# Side-chain changes in a nanobody against choline-phosphate cytidylyltransferase

Target, choline-phosphate cytidylyltransferase: MSTEHRKRIIKTSTDPDNEVFRKTRNIDNTSSSRCSKAERYGTVESPNRLALIKPAPYSDDPEVIAQRACIDYSQKITLEMARSGKAGRPVRVFADGVYDLFHYGHANQLLQAKCAFPNVYLIVGVCGDAETLKYKGRTVTSENERYEGVRHCRYVDEVYRNAPWFCTVEFLKNLKVFVL

Starting nanobody, numbered sequentially like the target: QVQLVESGGGLVQAGGSLRLSCAASGNLGNFYAVGWYRQTPGSQRELVATIIMHRDDDAGNTNYVDSVKGRFTISGDNAKNTVYLQMSSLKPEDTAVYYCNLQRRGSSGIGTYSYWGQGTQVTVSS

The predicted pose of the binder on its target:
Amino acid sequence: MSTEHRKRIIKTSTDPDNEVFRKTRNIDNTSSSRCSKAERYGTVESPNRLALIKPAPYSDDPEVIAQRACIDYSQKITLEMARSGKAGRPVRVFADGVYDLFHYGHANQLLQAKCAFPNVYLIVGVCGDAETLKYKGRTVTSENERYEGVRHCRYVDEVYRNAPWFCTVEFLKNLKVFVL
Amino acid sequence: QVQLVESGGGLVQAGGSLRLSCAASGNLGNFYAVGWYRQTPGSQRELVATIIMHRDDDAGNTNYVDSVKGRFTISGDNAKNTVYLQMSSLKPEDTAVYYCNLQRRGSSGIGTYSYWGQGTQVTVSS
């Protein structure tokens, strides 16, 4: 019963080259698409049926890459802004694990991460088979089964496949995760 | 739970040497990682070196950024729960606050605990 719970350390980063698309000069301002600011934040209709039937996408899916590129990461979120819900964008939070045989304990820990602030976008890193074998041991389920299990948890907004066992601040900044 | 105490910083002339220490207390688990980062005013923390430690083996898997390769050495001593950064051939551009970061994974592989020291100043005069 007594599992080493885990508290996810909230990490943030700054993206110093926050030019995700060319908009300088008027190179591209014809009917070209601008970054959508809140396509899936649930402010339009609740619940959104498409959100209810599609599991969380992967970090390397083209639409996820495009959405992340649109975030103005130079606009830093302070801890006070994150806690008050007044950050102007969801607070990106990273949680990670092996998630073998996904169960209610995993879901409760992800709920805690999702509820760290009033408006969270939860990215979950799932370790692959190779590093898990190296640092911990064999799993019962394959990495692909573990990715699928996690992406079907309702609290999860995005899954990072084959997450590093130890991550650097730069890794978190590349995902535009909230870092203090 | 885990506390880190950095020491060994100070003022040194260019070409000189310093050894930083990061002493850890608490339960570190079987595998843990320690990274040294540095930061100058107005910039972000940058990684300097990492070591992945196993509790039963002081030989660790090390990695360095290009700007310090051949001048800095990271090492560990499990008997003292301490990781060192030996800095040699110091340059004025190595002047920064140096921080150690320790990461361990929770039991059953869920979550990563990350701890930071308070930092130690290194100043290299020309």

All structures and outcomes here were computed, and no affinity was measured.

## G111→S

Predicted affinity for the G111→S variant fell sharply. In the parent, the best design so far, G111 of CDR3 formed a backbone-to-backbone hydrogen bond with target D96. Serine left no reliable pose, perhaps because the bond needed glycine's small size or flexibility.

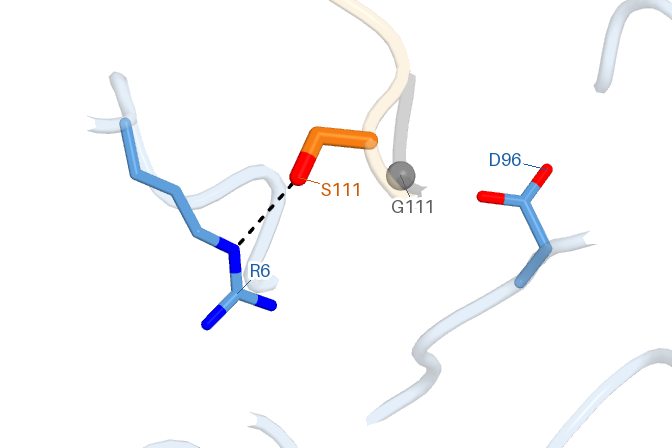
G111→S near target R6 and D96, with the old side chain gray, the new one orange and target residues blue. Only one of the repeated predictions is pictured each time, with dashes for its possible hydrogen bonds; the text follows the consensus of the predictions, so the two can differ.

## Q103→W

The complex bearing Q103→W was likely much looser than the parent's. This CDR3 glutamine had hydrogen-bonded to the backbone of target C167. The variant could not be placed confidently, suggesting that a bulky indole could not replace the slender amide.

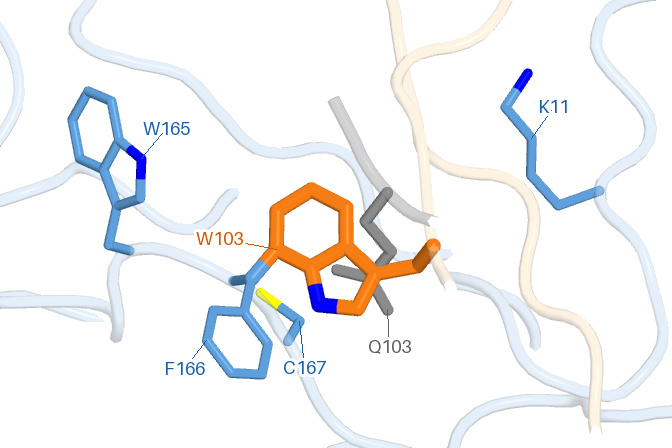
Q103→W near target W165, F166 and C167.

## T112→V

Modelled binding deteriorated greatly after T112→V. In CDR3, T112 had hydrogen-bonded to target D96 through both backbone and side chain. Valine, similar in shape, gave no dependable pose, which pointed to a need for the hydroxyl.

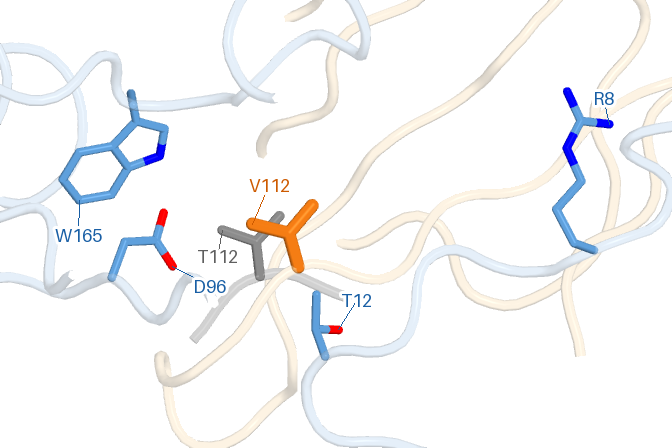
T112→V near target D96 and W165.

## G109→F

With G109→F, predicted binding appeared greatly diminished. The backbone of G109 in CDR3 had bonded to that of target V98. No convincing complex emerged, possibly because the ring prevented such a close approach.

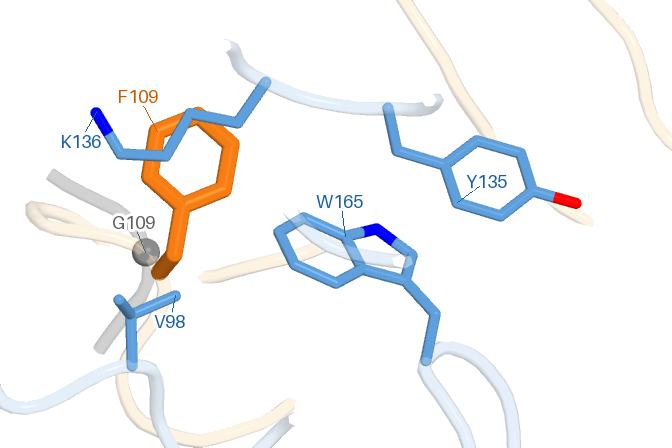
G109→F overlaid on the parent's pose, near target V98, Y135 and K136.

## R105→F and S108→D

With R105→F and S108→D, both in CDR3, the binder likely ranked far below the parent. R105 had formed a salt bridge with target D96, lain against target W165 and hydrogen-bonded to its backbone. S108 had only grazed target K136. The pose became uncertain. Phenylalanine could supply neither arginine's charge nor its hydrogen bond, a plausible cause, though the changes came together.

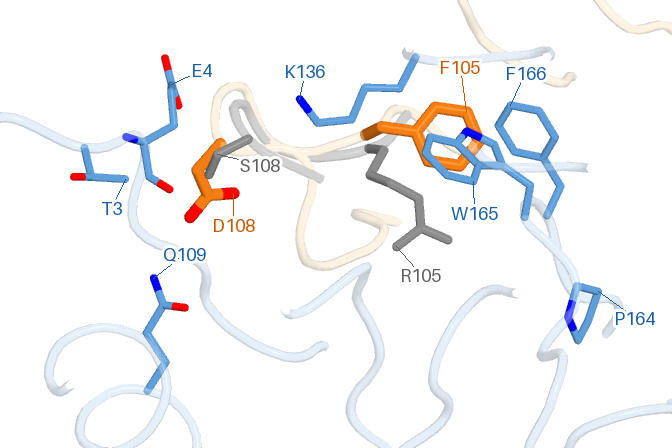
R105→F and S108→D overlaid on the parent's pose, near target K136 and W165.

## R105→K

Predicted affinity for the R105→K variant went up, and it became the parent. Lysine kept the salt bridge to target D96 and both the hydrogen bond and packing with target W165. The pose shifted, so the slimmer cation may have fitted better, but the unchanged contacts did not explain the gain.

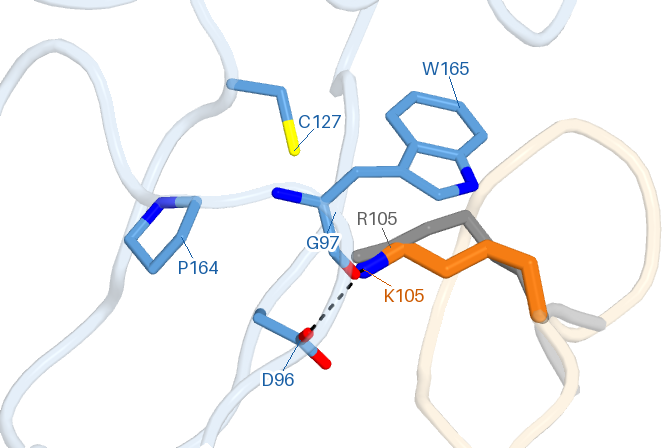
R105→K near target D96 and W165.

## R104→K and Y113→K

The complex bearing R104→K and Y113→K was likely looser than the parent's. In CDR3, either residue at 104 only brushed target F166, and neither at 113 held a steady contact. The pose moved, but the contacts offered no reason for the decline.

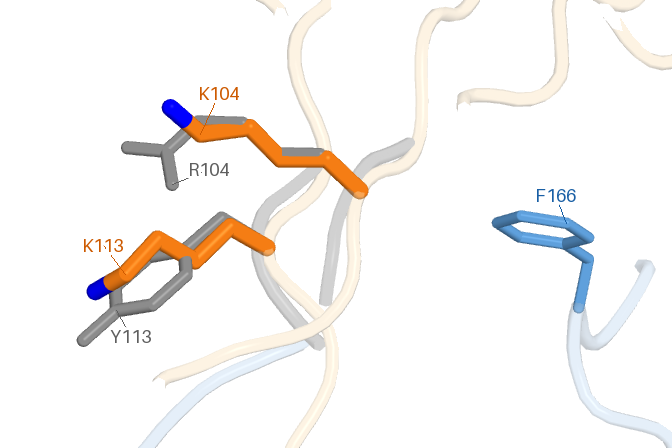
R104→K and Y113→K near target F166, with the parent overlaid on the new pose.

## I52→A and G111→R

Computed binding deteriorated severely after I52→A and G111→R. I52 of CDR2 had rested against target Y135 and F166, while G111 had bonded to target D96. The variant had no trustworthy pose. Lost hydrophobic contact, crowding at 111 or both could have been responsible.

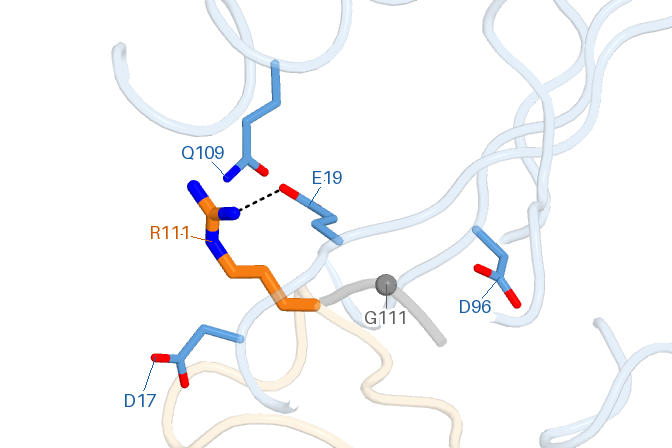
G111→R near target D96 and Q109.

## I52→V and T112→W

With I52→V and T112→W, modelled binding appeared much weaker, and the placement was unreliable. Valine shortened the side chain facing target Y135 and F166, and tryptophan removed the hydroxyl that had bonded to target D96. That loss echoed T112→V, so the cost of I52→V itself remained unknown.

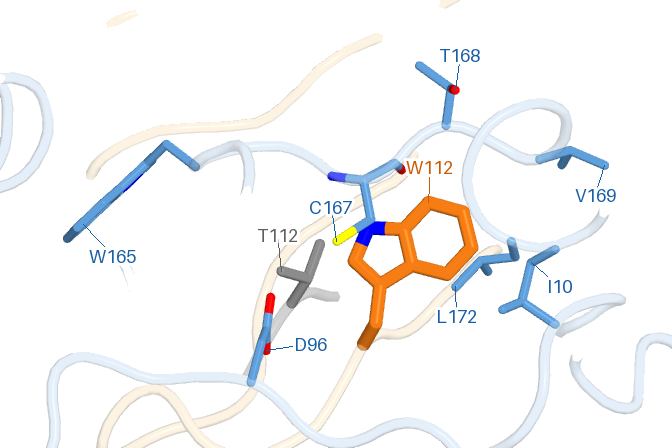
T112→W near target D96 and W165.

## K105→W

With K105→W, the binder likely ranked far below the parent. Lysine had engaged target D96 and W165, whereas tryptophan yielded no credible pose. Both aromatic replacements had now fared poorly, suggesting that this site favored a flexible, positively charged side chain.

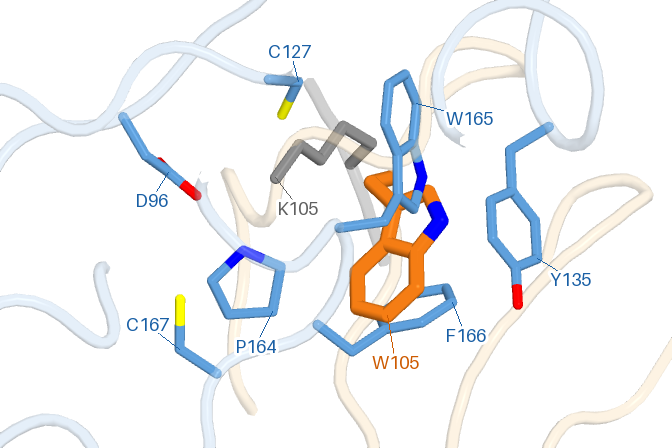
K105→W overlaid on the parent's pose, near target D96 and W165.

## G111→S and Y113→R

Predicted affinity dropped steeply with G111→S and Y113→R, and no pose was well supported. G111 had bonded to target D96, while Y113 had lacked a steady partner. Serine alone had been damaging earlier, and arginine brought no rescue.

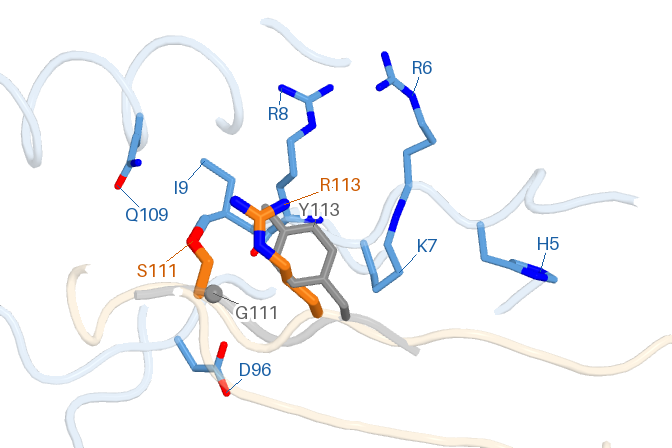
G111→S and Y113→R near target R6, R8 and D96.

## N30→R and F31→Y

The complex bearing N30→R and F31→Y, both in CDR1, was likely tighter, and this variant became the parent. Position 30 made no lasting contact before or after. Y31 kept phenylalanine's packing against target Y135 and also reached target F166. Broader aromatic contact may have helped, but this pairing could not assign credit.

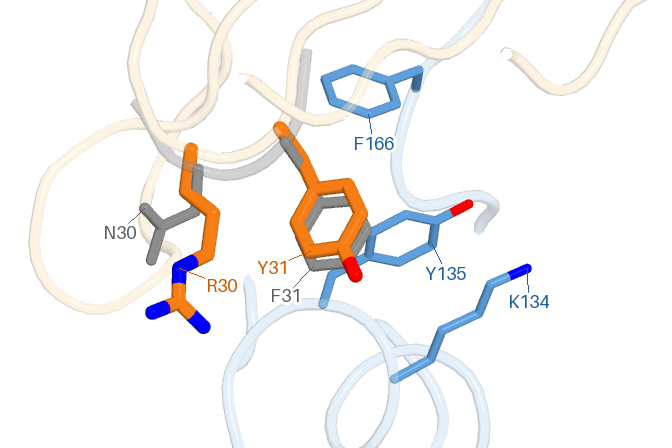
N30→R and F31→Y near target K134, Y135 and F166.

## R104→I

Modelled binding remained comparable after R104→I, so the parent was kept. In this parent, R104 formed a salt bridge with target E4. Isoleucine lost it and merely skimmed target F166, while binder Y113 gained a hydrogen bond to the backbone of target R6. The bridge was apparently dispensable, or its loss was offset.

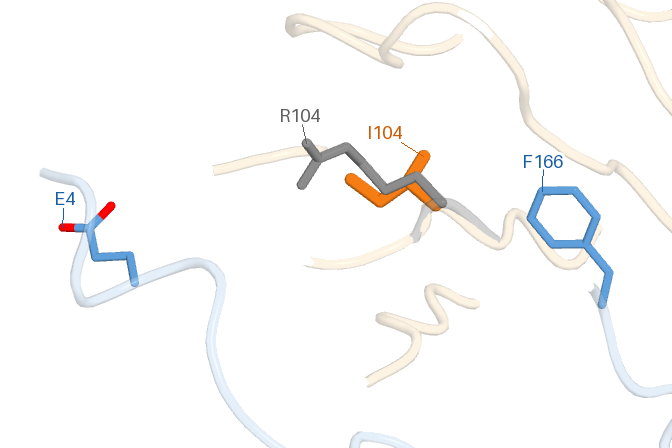
R104→I near target E4 and F166.

## S108→D and Y113→M

With S108→D and Y113→M, predicted binding appeared enhanced, and both were carried forward. Aspartate, like serine, only lightly touched target V98 and K136. Y113 had by now lain against target E4, K7 and R8 and hydrogen-bonded to R8, whereas methionine held no steady contact, and the pose shifted. Attraction between D108 and the target's lysine was conceivable, but no salt bridge formed, and the contacts left the gain unexplained.

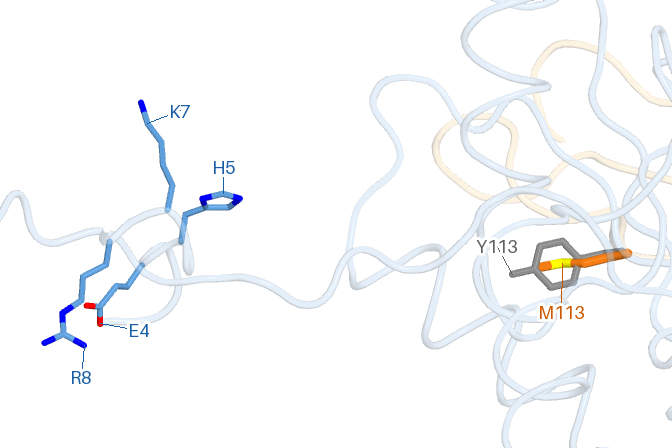
Y113→M near target E4, K7 and R8.

## I110→T and G111→L

With I110→T and G111→L, the binder likely ranked far below the parent. I110 of CDR3 had nestled against target Y99 and H106, which the smaller, polar threonine only grazed. L111 lost the backbone bond to target D96 and lay against target R8, I9 and Q109 instead. The pose shifted, and binder Y31 lost its packing with target F166. Either change could have unseated the loop.

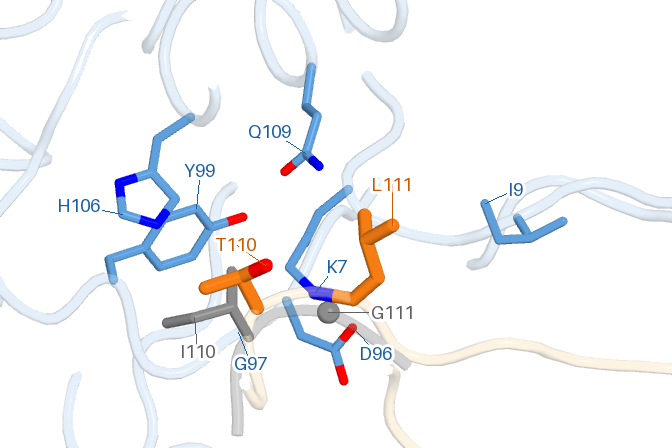
I110→T and G111→L near target D96, Y99 and H106, with the parent overlaid on the new pose.

## Y31→F

Predicted affinity for the Y31→F variant stayed about the same, and the parent kept tyrosine. Phenylalanine retained the packing against target Y135 but not F166. The hydroxyl and extra contact thus seemed to matter little here, weakening the case that they explained the earlier CDR1 gain.

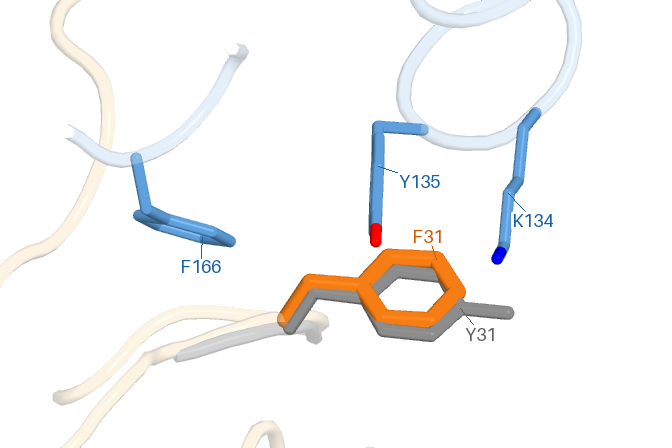
Y31→F near target Y135 and F166, with the parent overlaid on the new pose.

## Y32→P and D108→Y

The complex bearing Y32→P and D108→Y was likely far looser than the parent's, with no reliable pose. Y32 of CDR1 had only brushed target F166, and D108 target V98 and K136, so lost contacts explained little. Proline may have distorted CDR1, or tyrosine may have crowded CDR3.

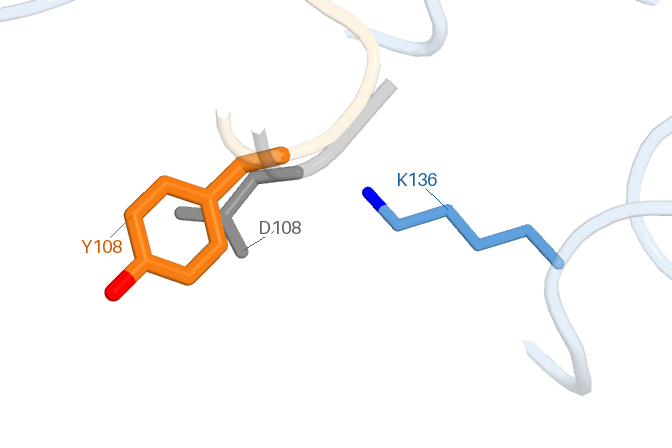
D108→Y near target K136.

## The final design and what the target favors

The best design carried N30→R, F31→Y, R105→K, S108→D and Y113→M. It was predicted to bind far better than the start, through a confidently modelled interface.

Final sequence: QVQLVESGGGLVQAGGSLRLSCAASGNLGRYYAVGWYRQTPGSQRELVATIIMHRDDDAGNTNYVDSVKGRFTISGDNAKNTVYLQMSSLKPEDTAVYYCNLQRKGSDGIGTMSYWGQGTQVTVSS

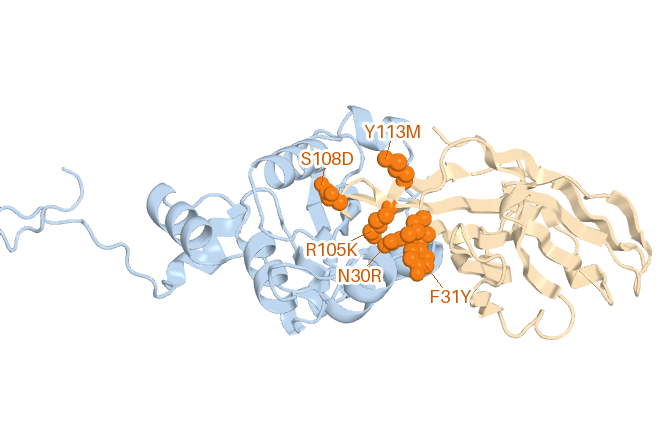
The final complex, with the target pale blue, the binder pale orange and side chains differing from the start as orange spheres.

The predictions favored a CDR3 built around target D96, with a cation at binder position 105, lysine ahead of arginine, and threonine's hydroxyl at 112. They also favored glycines at 109 and 111, bonding to the backbones of target V98 and D96, and glutamine at 103, bonding to that of target C167.

Around this polar core, the models favored hydrophobic contact: binder I110 against target Y99 and H106, and I52 plus tyrosine or phenylalanine at 31 against the target's Y135 and F166 patch. Isoleucines 52 and 110 were changed only in pairs, so their individual importance remained uncertain. Binder A33 against target F166, framework Y37 and W116 against target V169, and Q44 bonded to target K173 completed the interface but were never varied.

The predictions argued against enlarging either glycine, placing aromatics at 103 or 105, or removing the hydroxyl at 112. They favored keeping that core's chemistry and exploring peripheral binder positions such as 30, 108 and 113.